Antibody variants against a DUF952 domain-containing protein from Algimonas

The target, a DUF952 domain-containing protein: MPIDPTPTPSEPAFIYKIFSPADWATFQCDGLTHGSVLDQTDGFIHFSTIGQLQGTLDRHYATAAQIVLAEIDRTALNGSELCWESSRGGALFPHLYGSLPRSALRRHWILRPGSDGRYDVSAIG

The starting antibody Fv, with heavy (HC) and light (LC) chains each numbered sequentially: VH: QVQLVESGGGVVQPGRSLRLSCAASGFTFSNYLMHWVRQAPGKGLEWVALIYYDGSKKYYSDSVKGRFTISRDNSKNTLYLQLKSLRPDDTAVYYCVGIQVTYVPYSTQHWGQGTLVTVSS VL: DIQMTQSPSSLSASIGDRVTITCRASRHIMDDVNWYQHKPGRAPKLLIYEADTLEAGVPSRFSGSGSGTDFTFTISSLQPEDFATYYCQQTYLDNWAFGGGTKVDIK

Here is the predicted structure of the unmutated complex.
């Protein structure tokens, strides 16, 4: 039985937002976003860490033909609006209670799934 | 071996107070979110409270808010639930539940065996 | 808060039967549903997490499906040890919610 001696991991410097192409176009046009329809329903914008990205894509974007992956500098966001909250039974996910300005965008990628239907994000981060 | 052992249950009168403890061993307690879940006789599971791994956030169900206080002492690997102003409908087996915190897709869940609280005049 | 409406509240079945239990969330929760088996005098046992993933050591006769608001739990061929109460649970938010439970009794 494994013993977990690992200390609590620190918050990553970069977080990631997965956009539909339509939501990406709107974000670029408006210079900010209040998130997807789901984000607006929840009242906060959902992000992933680099380690959470593959799982999120596999579970929730398996049928998407294309996405835009945005890398966000966490320190460019208002720290009082960015909260780390548990989901999926205990993983802490970054949630932004506010809008995401384009000025926080560091890099982006336009991604399509491979022949196996999976997005490959192993080279990102 | 991973263990969560609840204690402090017993028979108490309505309006009185009780403190439950949950002693953890076999894992790094300070990496875990901790919940209390209860089950009244003949009823289903009911979530009671949550405390974050560092104590920074606490959440309570509406049925206990203002009466129960969740806390933890990471130096003693112990979770607590202070139950005040007890009512007969607080009678239940109380379970502590640990959920491993990660920043990656990973989850480990541990349950205790429960401690019985009976609120009866 | 998110409410989980579980049905049926009880059922009777024979060994070998296929058992189906449903759970509906009051709002979209992606696939953030767990299923538990609970027997009297024991701690609840996690069977399925993330709607459809079996916990290690759980027999393959147990399965789950669904996404969004509607979730299904199935025992493909009921065994004597499966008579228990089953609960769904949302884990989308920190303030958990359980379904009301489904008691599975011998017919």

Every structure and binding outcome here came from computation, and none was measured.

1. I'd call leucine in place of HC Pro105, in CDR-H3, a predicted winner over the starting design. Proline had rested against target Gln52, while leucine also reached Gly55 and Phe93, perhaps helped by a freer backbone. This variant became the reference, the design to beat.

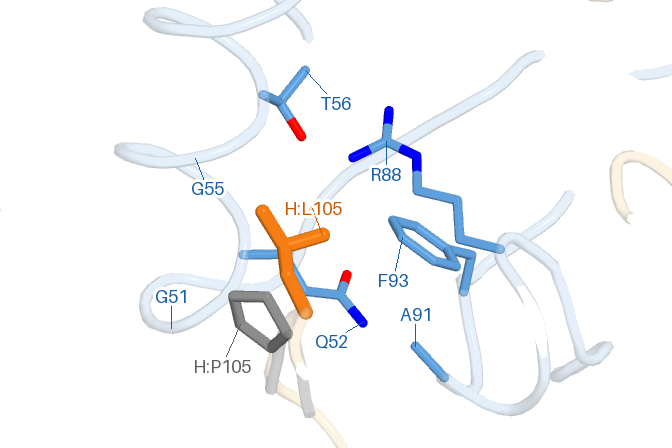
Leucine in place of HC Pro105, with the old side chain gray, the new one orange, and target residues including Gln52, Gly55 and Phe93 blue. These views use one predicted model apiece and draw its polar contacts as dashes; the text counts only contacts that most of the models share.

2. Threonine in place of HC Leu33, with glutamine in place of HC Tyr103, left a far weaker predicted binder that could not be placed reliably. Leucine had touched target Gly90, and tyrosine had lain against target Pro9 through Pro12, Trp84 and Leu92. Losing that broad aromatic surface was a plausible cause, though the replacements were not separated.

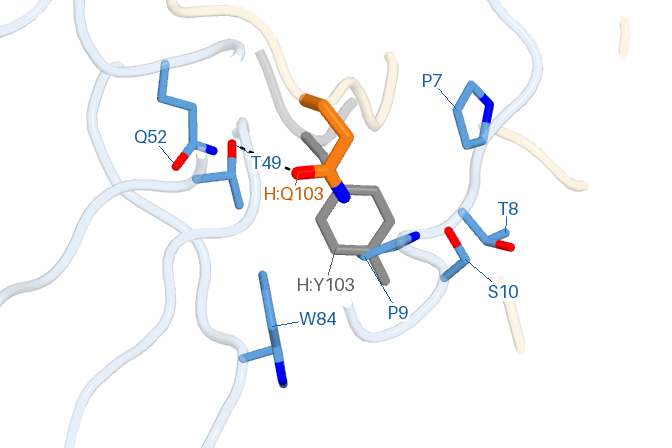
Glutamine in place of HC Tyr103, with target Pro9, Ser10 and Trp84.

3. Putting valine in place of HC Leu33, in CDR-H1, weakened modelled binding. Valine made no lasting contact, presumably being too short to reach target Gly90. The reference kept leucine.

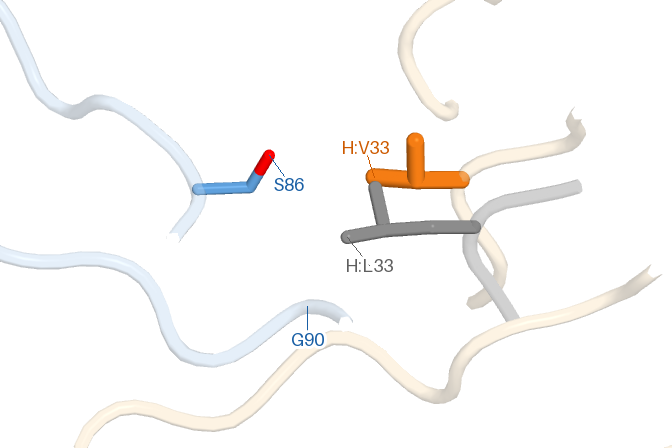
Valine in place of HC Leu33, with target Ser86 and Gly90.

4. I'd call valine in place of HC Tyr52, in CDR-H2, a heavy loser for predicted binding, with the pose left uncertain. Tyrosine had hydrogen-bonded to the backbone of target Ser86 and leaned on Leu92. Valine offered neither the hydroxyl nor the reach.

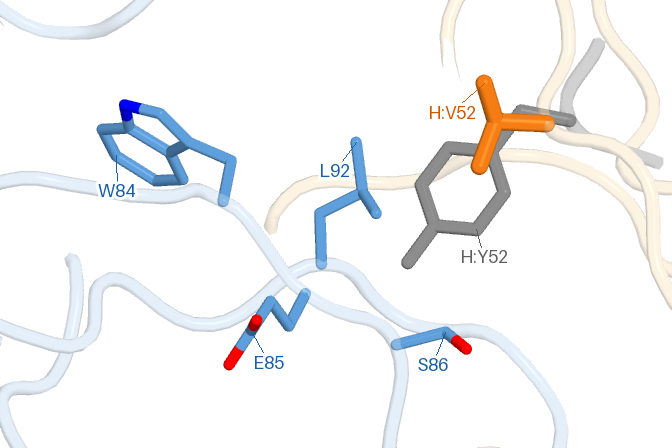
Valine in place of HC Tyr52, with target Glu85, Ser86 and Leu92.

5. Aspartate in place of LC Thr91, in CDR-L3, left a stronger predicted binder and became the reference. It kept the main-chain hydrogen bond with target Arg88 and traded packing on Gly89 for a hydrogen bond to that glycine's backbone. A carboxylate probably suited this arginine-bearing turn, although LC Glu50 lost a salt bridge to target Arg59.

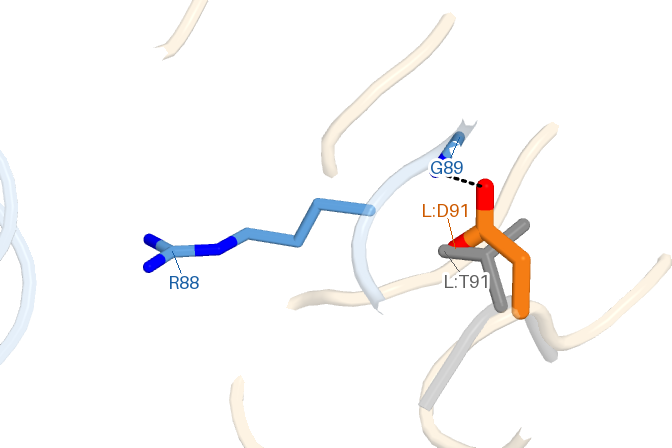
Aspartate in place of LC Thr91, with target Arg88 and Gly89.

6. Putting threonine in place of LC Met30, in CDR-L1, made little difference to computed binding. Methionine had spanned target Leu38 and His60, whereas threonine met only His60, so the leucine contact seemed dispensable. Methionine stayed.

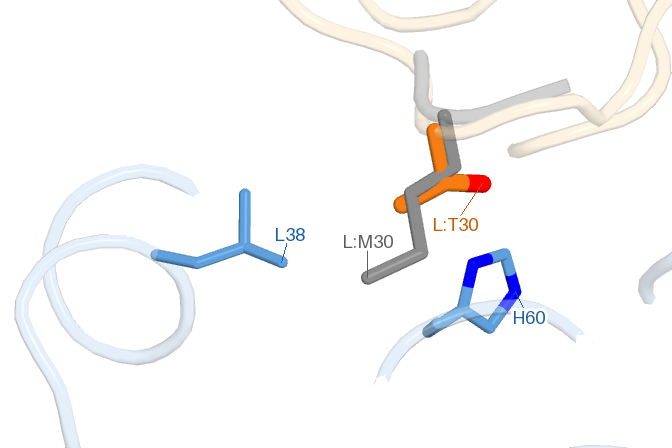
Threonine in place of LC Met30, with target Leu38 and His60.

7. I'd call isoleucine in place of HC Val104 neutral for predicted binding. Both sat against target Gly51, though valine's main-chain hydrogen bond to Gln52 disappeared. The extra carbon found no new partner, and valine stayed.

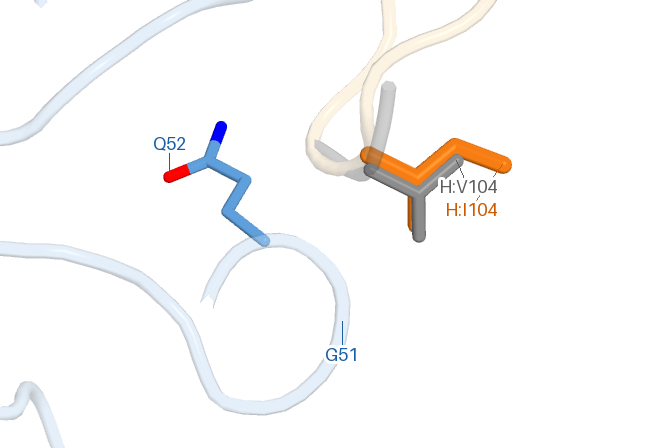
Isoleucine in place of HC Val104, with target Gly51 and Gln52.

8. Alanine in place of LC Met30, tryptophan in place of LC Asp52 and leucine in place of LC Tyr92 left a weaker predicted binder. Alanine only grazed target His60, tryptophan gave up the salt bridge to target Arg59, and leucine lost tyrosine's packing and hydrogen bond with target Asp42. Any of these could have contributed, and none was kept.

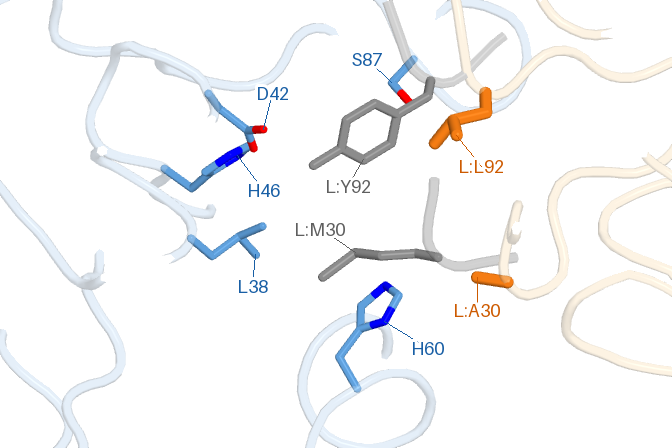
Leucine in place of LC Tyr92 and alanine in place of LC Met30, with target Leu38, Asp42 and His60.

9. Putting asparagine in place of both LC Asp32 and LC Asp94 tightened modelled binding, giving a new reference. LC Asn32 kept its contacts with target Ser87 and Arg88 and added a hydrogen bond to the Arg88 backbone. LC Asn94 still bonded to target Ser86, without placing a negative charge beside Glu85. Relief of that repulsion may have helped, but neither replacement was tested alone.

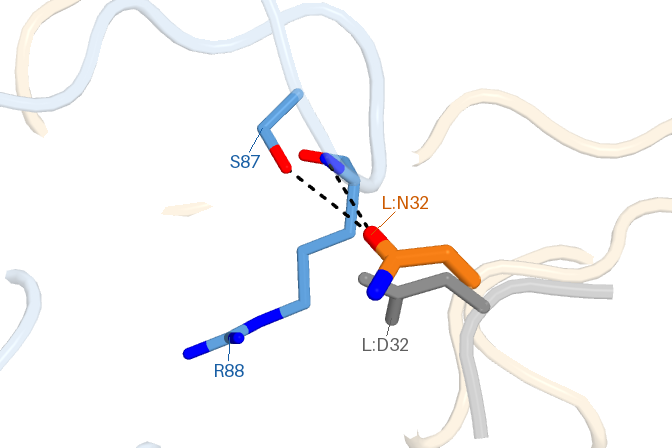
Asparagine in place of LC Asp32, with target Ser87 and Arg88.

10. I'd call glycine in place of HC Tyr52, with alanine in place of HC Tyr106, a predicted loser. Alanine still touched target Gly89, but glycine abandoned tyrosine's packing on target Glu85 and hydrogen bond to the Ser86 backbone. That echoed variant 4, though the contacts did not explain why this loss was milder.

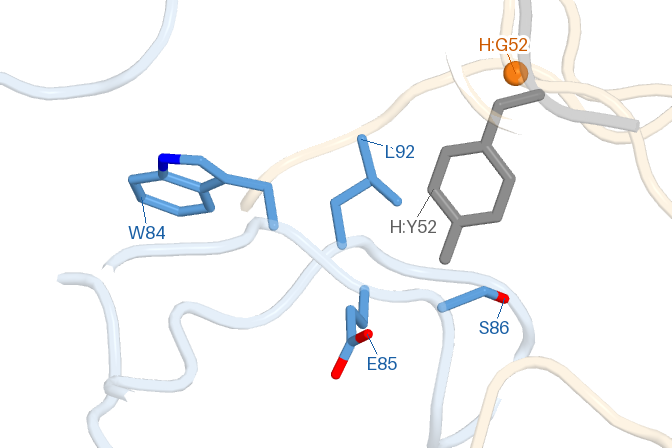
Glycine in place of HC Tyr52, with target Glu85 and Ser86.

11. Isoleucine in place of LC Tyr92 left a weaker predicted binder. The main-chain hydrogen bond to target Ser87 survived, but both the packing and the hydrogen bond with Asp42 went, as they had with leucine. An aliphatic side chain apparently could not stand in for the ring and hydroxyl, so tyrosine stayed.

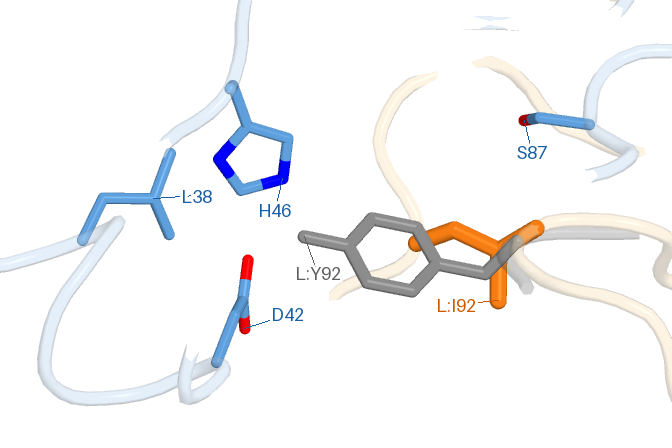
Isoleucine in place of LC Tyr92, with target Asp42 and Ser87.

12. Putting valine in place of HC Ile99, asparagine in place of HC Leu105 and histidine in place of HC Tyr106 tightened computed binding, and this became the reference. Valine still lay on target Gly90, while asparagine only brushed Gln52 and nearby target residues. Histidine exchanged packing on target Gly89 for a hydrogen bond to its backbone. That bond was a possible source of the gain, but the credit belonged to all three together.

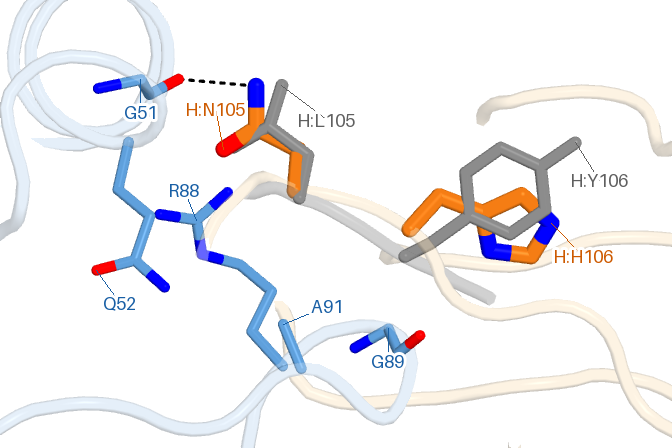
Asparagine in place of HC Leu105 and histidine in place of HC Tyr106, with target Gln52, Arg88 and Gly89.

13. I'd call glutamine in place of LC Asp31 neutral for predicted binding. Aspartate had formed salt bridges with target Arg59 and Arg88, whereas glutamine simply rested against Arg59 and His60. Neighbouring acidic residues of the light chain may have made that charge redundant. Aspartate stayed.

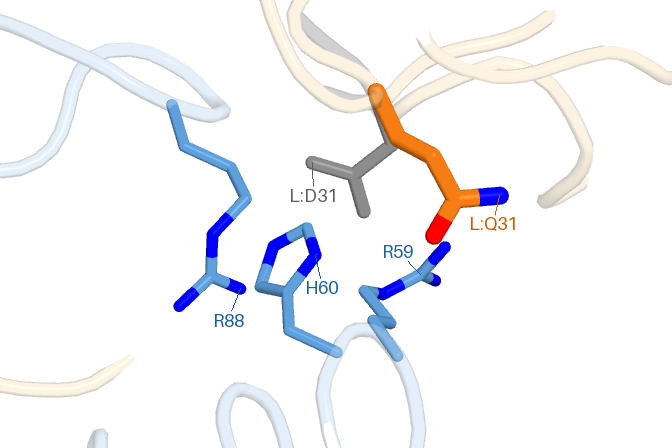
Glutamine in place of LC Asp31, with target Arg59, His60 and Arg88.

14. Arginine in place of LC Asn94 left a weaker predicted binder. It gained a salt bridge to target Glu85 and a hydrogen bond to Tyr97, but both it and HC Tyr52 lost their bonds to the target's Ser86 backbone. Those bonds seemingly mattered more than the charge pair, and asparagine stayed.

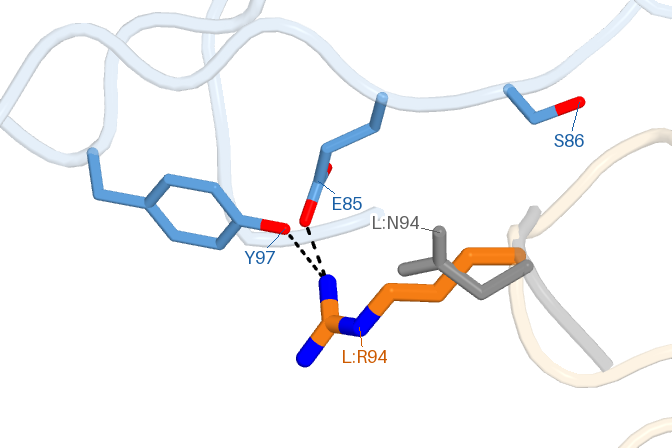
Arginine in place of LC Asn94, with target Glu85, Ser86 and Tyr97.

15. Putting proline in place of HC Thr102 and threonine in place of HC Val104 weakened modelled binding sharply. Main-chain hydrogen bonds to target Leu92 and Gln52 persisted, but packing on Ala91 and Gly51 vanished, as did the bond from HC His106 to target Gly89. The pair may have unsettled CDR-H3, and neither was kept.

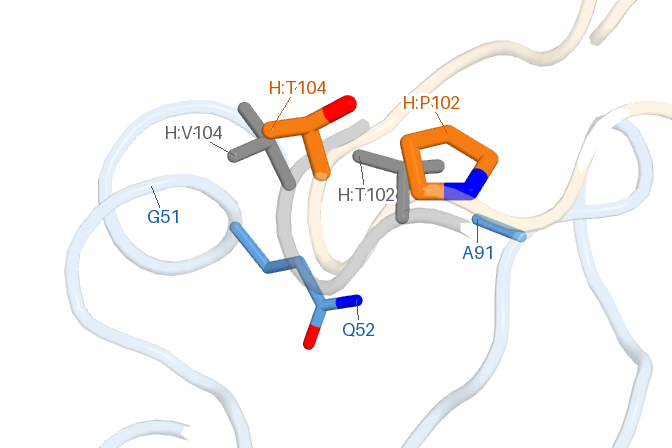
Proline in place of HC Thr102 and threonine in place of HC Val104, with target Gly51, Gln52 and Ala91.

The best design was variant 12, predicted to bind far better than the start, with a confidently modelled interface. It carried HC Val99, Asn105 and His106, and LC Asn32, Asp91 and Asn94.

Its sequence: VH: QVQLVESGGGVVQPGRSLRLSCAASGFTFSNYLMHWVRQAPGKGLEWVALIYYDGSKKYYSDSVKGRFTISRDNSKNTLYLQLKSLRPDDTAVYYCVGVQVTYVNHSTQHWGQGTLVTVSS VL: DIQMTQSPSSLSASIGDRVTITCRASRHIMDNVNWYQHKPGRAPKLLIYEADTLEAGVPSRFSGSGSGTDFTFTISSLQPEDFATYYCQQDYLNNWAFGGGTKVDIK

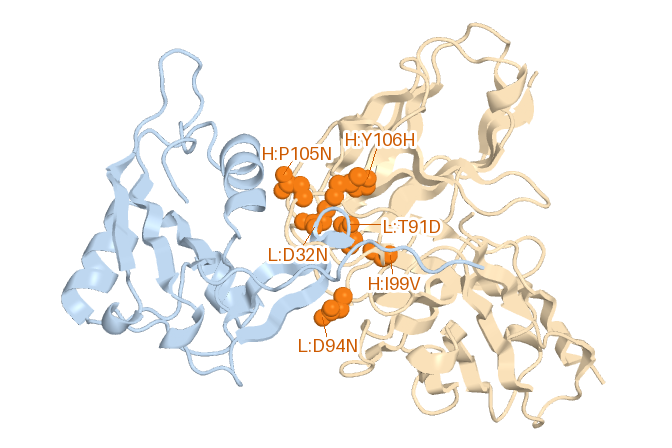
The final complex, with the target pale blue, the binder pale orange, and side chains that differ from the start as orange spheres.

So what did this target want? The predictions favored hydrogen bonds along its backbone from Ser86 to Leu92, with compact polar residues at LC 32, 91 and 94 and HC 106. They favored tyrosine at HC 52, facing target Ser86, and at LC 92, facing target Asp42. The best design also kept HC Tyr103 across the target's Pro9 to Pro12 stretch and Trp84, and acidic LC residues 31, 50 and 52 around target Arg59, though the charge at LC 31 was expendable. LC 30 tolerated threonine, and HC 104 isoleucine.

The predictions argued against trading those tyrosines for smaller side chains, shortening HC Leu33, or changing HC Thr102 and Val104 together to proline and threonine. Beside target Glu85, they favored a small neutral amide at LC 94 over a long, charged arginine.